Substitutions in a nanobody against a DUF5018 domain-containing protein from Dysgonomonas

Target sequence: MKKLIYTIFILAGCILLNNCSTPDDDIDADLALNQADKITRFRVYKNINEFYDATISHDDTTIVLSLPANMGLDKLQPEVIVSENAKVSPSSGAIQSFITPPVIYKVVAQDGTHIREYKVTVNNNLN

Starting nanobody, numbered sequentially rather than by an antibody scheme: DVQLVESGGGLVQPGGSLRLSCAASESIASTIPMAWYRQGPGEQRELVAVIITEPFTLYADSVKGRFTISRDNAKNMVYLLMSNLRPEDTAVYYCNRDGKTPWGQGTQVTVSS

Here is the predicted structure of the unmutated complex.
Amino acid sequence: MKKLIYTIFILAGCILLNNCSTPDDDIDADLALNQADKITRFRVYKNINEFYDATISHDDTTIVLSLPANMGLDKLQPEVIVSENAKVSPSSGAIQSFITPPVIYKVVAQDGTHIREYKVTVNNNLN
Amino acid sequence: DVQLVESGGGLVQPGGSLRLSCAASESIASTIPMAWYRQGPGEQRELVAVIITEPFTLYADSVKGRFTISRDNAKNMVYLLMSNLRPEDTAVYYCNRDGKTPWGQGTQVTVSS
């Protein structure tokens, strides 16, 4: 049951006396855990000044990264940044092979229940 | 949002050592990269060291083997241990999150005999 008269109760308080509930004020908003479960950066460094950022599609949950041909795909350490207080597996900086796509990166939101899995493809066909 | 305050700079002789400290005003997630930059007189600010996660660190070629970046997430601290200092290391040193504004005031390192 939507408290049928939510849109009205704000201004007039309990105009609809028989349907008025004392709102548990918006205290729950202060206690709510973050539900965001996104990867916001997937980056591979060649050196401190040279890095390659992936294209991230949240709707398709895909990540595509292209590296120069002279970089191998079997021992990369992607920097992975996720939504605030979310966790990712494999973790940021973990050594991973990308020779056989896709490689799955799983993000679990702070709330522990919102989960997104990204299919990651890395190739080395940049000139 | 997050305030970063650099300290530990000073005057040292060539070959000397200093440890720079960076205090963050609030907790920074261990997955957020932290970096040290430096700006010499009349020069552009340059990236010196990055810590992505322990032990995943990167260094400018000019400081490899002499500088060590580290972090203590429990204390909201980032460090730069500088050894075998050279006159060309003279600069204002800044810590930063991913190169974003705003920048702190920095801490001056002067290497001179």

All structures, and all judgments of whether a substitution helped, hurt or preserved binding, were computed rather than measured.

1. L58R, in the nanobody's CDR2, was predicted to weaken binding greatly relative to the starting design, the first parent. Leu58 had rested against target Tyr45 and Ile48, whereas the arginine mutant could not be placed reliably on the target. A long, charged side chain probably suited this hydrophobic patch poorly, and leucine was kept.

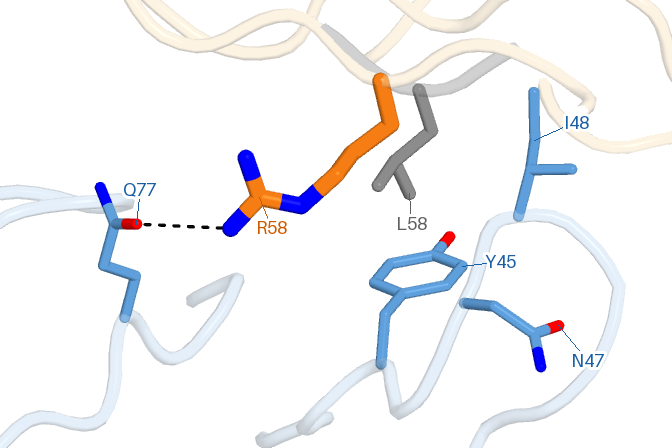
L58R, with the old side chain in gray, the new one in orange, and target Tyr45, Asn47, Ile48 and Gln77 in blue. Dashes in these pictures mark polar contacts in a single prediction; the discussion ignores those that don't recur across predictions.

2. T31R, in CDR1, made the modelled interaction weaker. Thr31 had only grazed target Val80, yet with arginine the binding arrangement became uncertain. So slight a contact did not readily explain the loss, although the added bulk or charge may have been hard to accommodate. Threonine stayed.

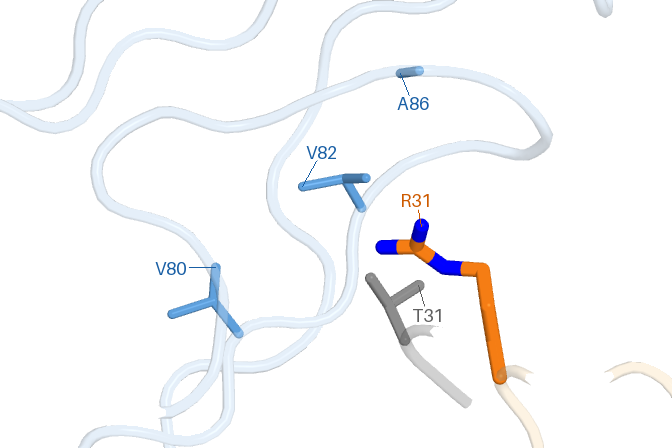
T31R, shown with target Val80, Val82 and Ala86.

3. P33K, in CDR1, left predicted binding about the same. Pro33 had lain against target Glu79 and Ile81. Lysine formed a salt bridge with Glu79 and a hydrogen bond to target Tyr45, but also brought its positive charge near target Arg41 and Arg43. Attraction and repulsion plausibly cancelled, and the parent was retained.

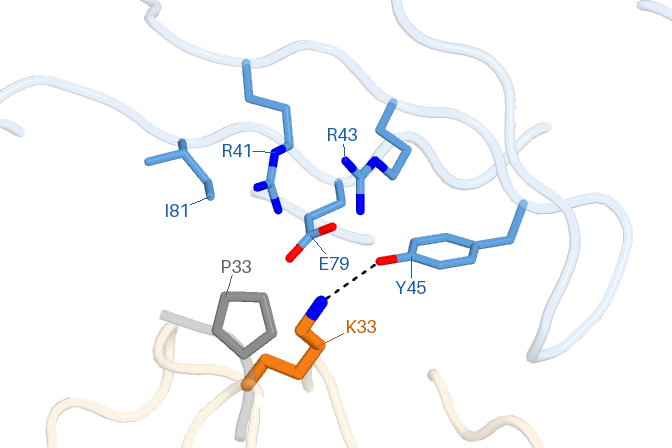
P33K, shown with target Arg41, Arg43, Tyr45, Glu79 and Ile81.

4. The CDR2 mutant F56W performed much like the parent in silico. Phe56 had contacted target Gln77 and Gly93, and the larger tryptophan also reached Tyr45, Pro78 and Glu79. Covering more of the target brought no evident benefit, so the substitution was not carried forward.

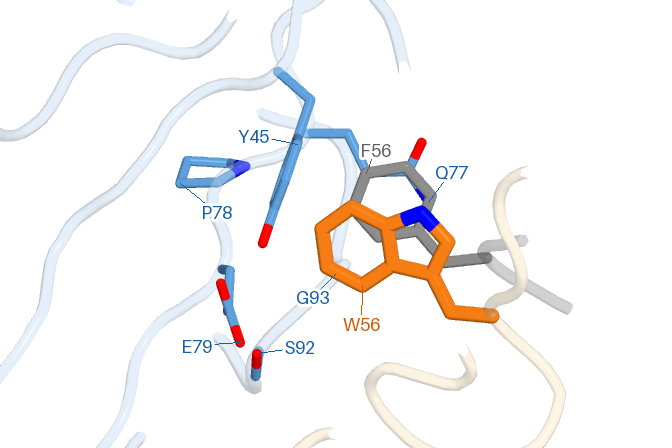
F56W, shown with target Tyr45, Gln77, Pro78, Glu79 and Gly93.

5. With P55T, in CDR2, the modelled interface improved greatly. Neither proline nor threonine made a lasting contact with the target, so direct contacts did not explain the gain. Proline restricts the backbone and lacks an amide hydrogen, and replacing it may have let the loop settle into a more suitable shape. This mutant became the parent.

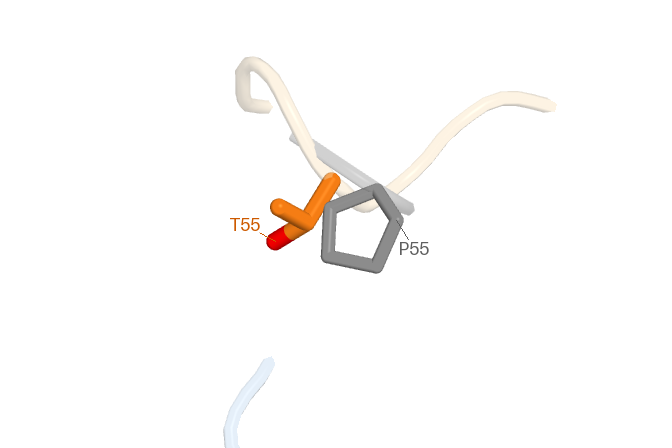
P55T, with no target residue close enough to be drawn.

6. The P33R mutant, altered in CDR1, was predicted to bind worse than the new parent. Like lysine, arginine exchanged proline's contacts with target Glu79 and Ile81 for a salt bridge to Glu79 and a hydrogen bond to Tyr45, close to target Arg41 and Arg43. Nanobody Phe56 gained contact with Glu79, while nanobody Asp98 lost its salt bridge to Arg41. The bulkier charged group may have been harder than lysine's to fit beside the target's arginines, though the two were tested in different parents. Proline was kept.

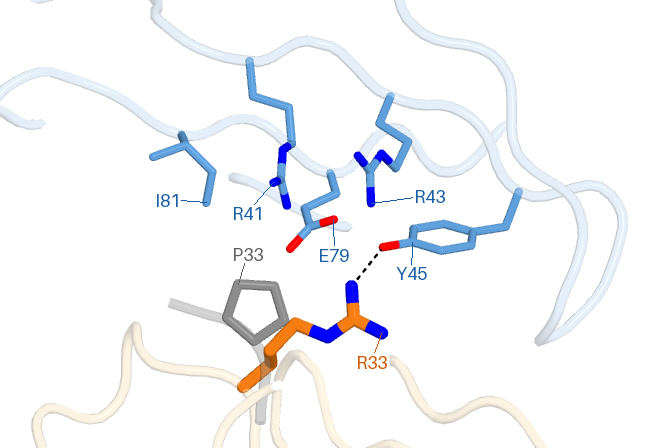
P33R, shown with target Arg41, Arg43, Tyr45, Glu79 and Ile81.

7. V50Y, in CDR2, made little difference to predicted binding. Val50 had touched target Ile48; tyrosine kept that contact, reached Tyr45 and Glu79, and hydrogen-bonded to the latter. Meanwhile, nanobody Thr53 lost its contact with target Ser92. The local gains may have been offset by a shift along the loop, and valine remained.

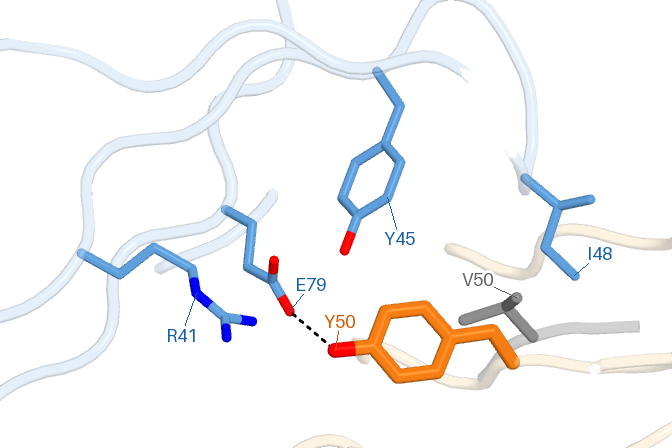
V50Y, shown with target Arg41, Tyr45, Ile48 and Glu79.

8. The CDR2 mutant T53M underperformed the parent in silico. Both threonine and methionine sat against target Ser92, but the neighbouring nanobody residue Ile52 now touched Ser92 and lost contact with target Tyr45. The longer side chain may therefore have drawn Ile52 away from a useful hydrophobic partner. The substitution was dropped.

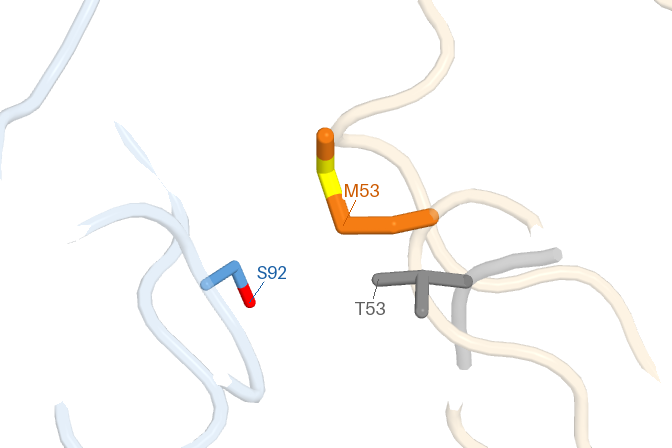
T53M, shown with target Ser92.

9. D98P, in CDR3, left the modelled interaction about as strong as before. Asp98 had formed a salt bridge with target Arg41, whereas proline had no persistent partner; nanobody Phe56 gained contact with target Tyr45. Either the salt bridge contributed little, as is common for ion pairs exposed to water, or the new contact compensated. The parent was unchanged.

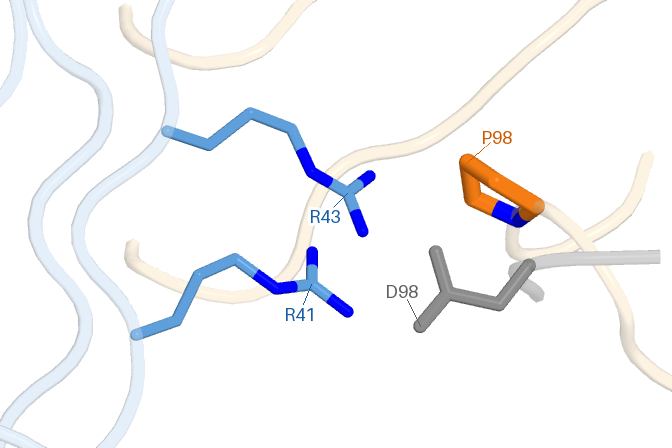
D98P, shown with target Arg41 and Arg43.

10. F56L, in CDR2, was predicted to strengthen binding. Leucine preserved phenylalanine's contacts with target Gln77 and Gly93 and added Glu79. Next to it, nanobody Thr55 gained a backbone hydrogen bond to Gln77 and a hydrogen bond to the backbone of Gly93, although nanobody Asp98 lost its salt bridge to target Arg41. A side chain smaller than phenylalanine or tryptophan plausibly let the loop approach closely enough to form these bonds. The mutant, carrying P55T and F56L, became the parent.

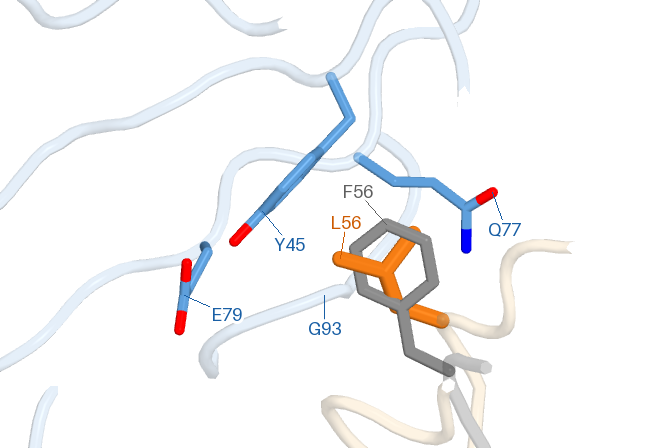
F56L, shown with target Tyr45, Gln77, Glu79 and Gly93.

11. With L58F, in CDR2, the modelled interface deteriorated sharply. Phenylalanine retained leucine's contacts with target Tyr45 and Ile48 and added Asn47, but nanobody Thr55 lost its hydrogen bond to the target's Gly93 backbone. Together with L58R, this suggested that the site needed leucine's size and shape, and that hydrophobicity alone was insufficient. Leucine stayed.

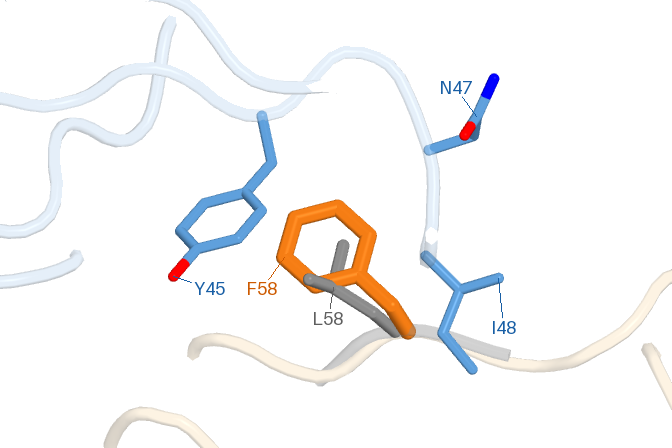
L58F, shown with target Tyr45, Asn47 and Ile48.

12. The CDR1 substitution P33K, now made in the parent carrying P55T and F56L, again had little effect on predicted binding. Here Pro33 only brushed target Glu79. Lysine once more paired with Glu79 and hydrogen-bonded to target Tyr45 while lying near target Arg41 and Arg43. The same balance of charges seemed to apply, and lysine was not adopted.

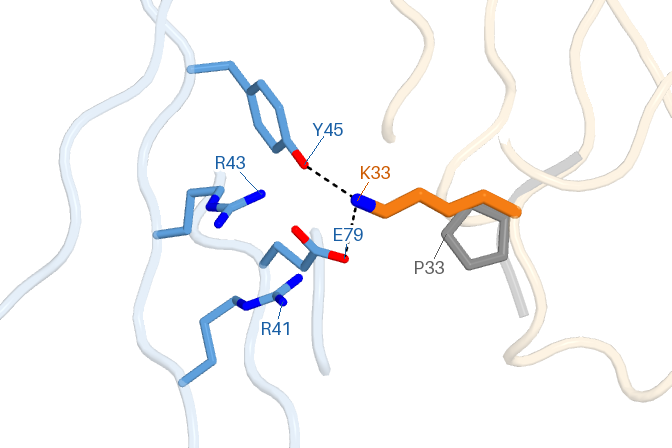
P33K, shown with target Arg41, Arg43, Tyr45 and Glu79.

13. The E54P mutant, altered in CDR2, roughly matched the parent in silico. Neither residue engaged the target consistently. The loop apparently tolerated both the loss of a negative charge and a stiffer backbone here, even though removing proline from adjacent position 55 had helped. Glutamate was retained.

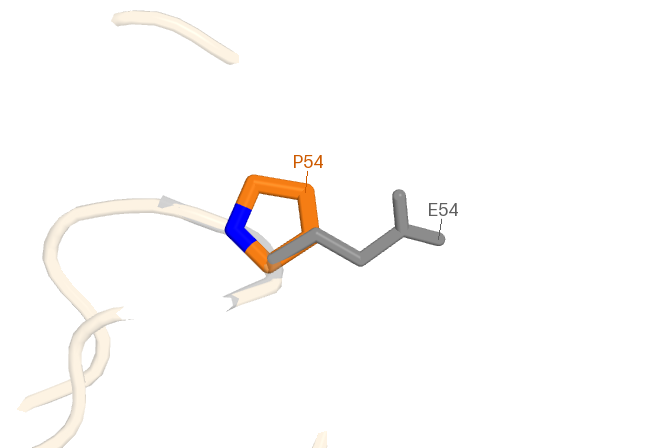
E54P, with no target residue near enough to be shown.

14. I32T, in CDR1, was predicted to leave binding essentially unchanged. Neither isoleucine nor the smaller, more polar threonine held a contact with the target, consistent with a position contributing little to the interface. The parent was kept.

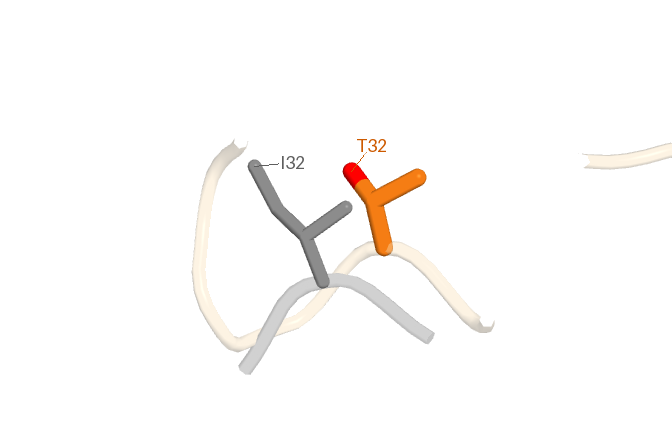
I32T, with no target residue close enough to appear.

15. Repeating the CDR3 substitution D98P in the current parent left the modelled interaction at about the same strength. Asp98 had already lost its salt bridge when F56L was introduced, and proline found no partner either. This supported the view that the aspartate was dispensable, but the substitution offered no gain and was not kept.

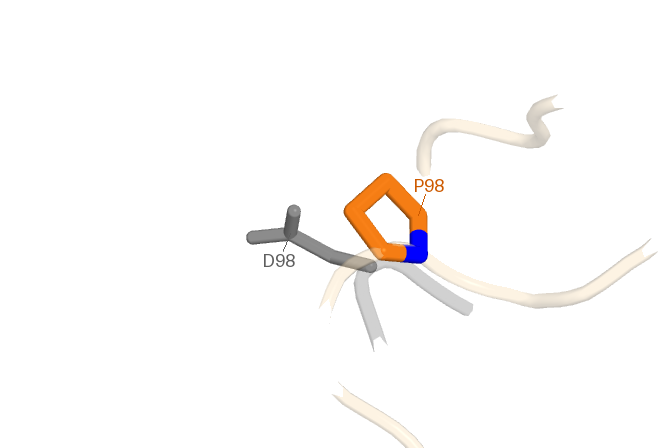
D98P, with no target residue close enough to be drawn.

16. I52P, in CDR2, made the modelled interaction far weaker. Ile52 had lain against target Tyr45 and Glu79, whereas proline reached only Glu79. Further along the nanobody loop, Thr55 lost its hydrogen bond to target Gly93, and Leu56 lost contact with that same residue. Proline probably both removed useful hydrophobic surface and distorted the loop, and isoleucine was retained.

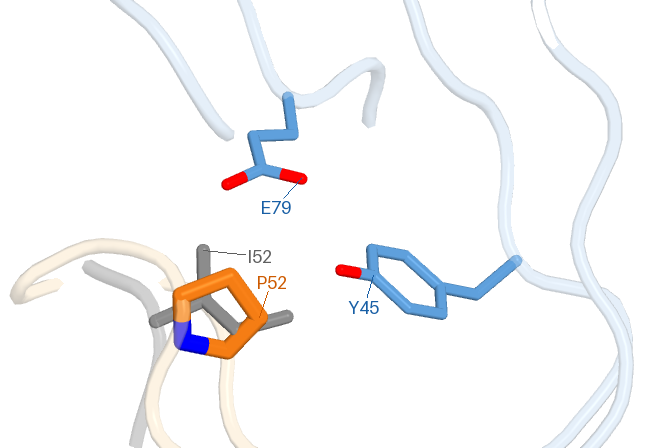
I52P, shown with target Tyr45 and Glu79.

17. The CDR2 mutant L56K was predicted to bind far worse. Leu56 had fitted against target Gln77, Glu79 and Gly93, but lysine gave no dependable model of the complex. Since phenylalanine, tryptophan and leucine had all been accommodated, the position seemed to need a hydrophobic side chain. Stripping water from lysine's charge may have cost more than nearby Glu79 could repay. The parent stood.

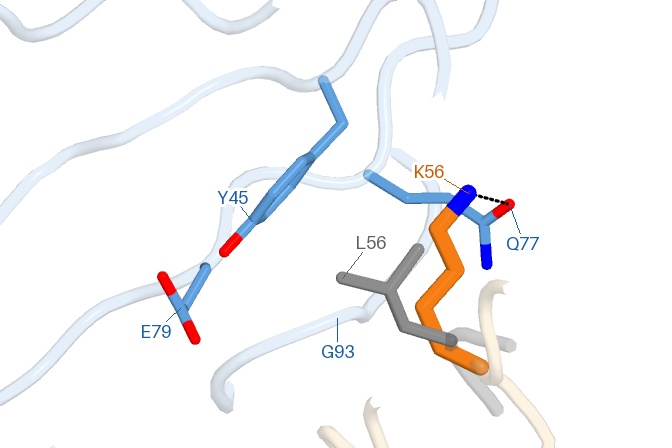
L56K, shown with target Tyr45, Gln77, Glu79 and Gly93.

The best design overall carried P55T and F56L. It was predicted to bind far better than the starting nanobody, and its interface was modelled with confidence.

Final sequence: DVQLVESGGGLVQPGGSLRLSCAASESIASTIPMAWYRQGPGEQRELVAVIITETLTLYADSVKGRFTISRDNAKNMVYLLMSNLRPEDTAVYYCNRDGKTPWGQGTQVTVSS

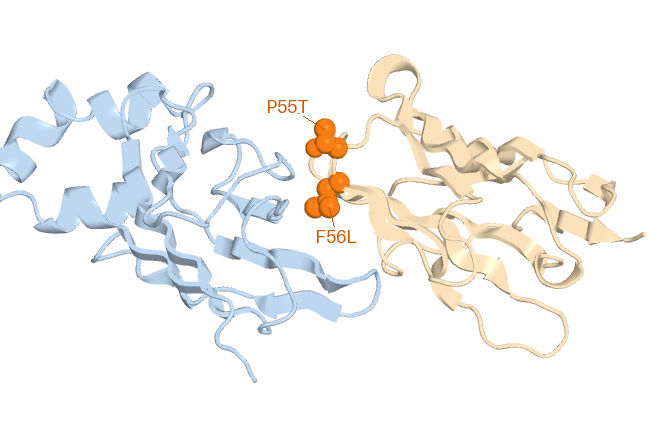
The whole final complex, with the target in pale blue, the nanobody in pale orange, and the side chains introduced by P55T and F56L as orange spheres.

Against this target, the predictions favored an interface carried mainly by CDR2. Aliphatic side chains on the nanobody covered the target's hydrophobic patch: framework Leu47 and CDR2 Val50 met Ile48, Ile52 met Tyr45 and adjacent Glu79, and Leu58 met both Tyr45 and Ile48. Elsewhere in the loop, the predictions favored a small residue, Thr53, against target Ser92, and a compact hydrophobic one, Leu56, against target Gln77, Glu79 and Gly93. Threonine was preferred to proline at nanobody position 55, where it hydrogen-bonded to target Gln77 and Gly93 once Leu56 was present.

The predictions disfavored arginine at nanobody positions 31, 33 and 58, lysine at 56, proline at 52, and added bulk at 53 or 58. Extra contacts from larger aromatic rings at 50 and 56, or a salt bridge from 33, brought no predicted gain. What the models appeared to reward was a closely fitting CDR2 loop with modestly sized side chains, preserving both the hydrophobic packing and the hydrogen bonds of Thr55.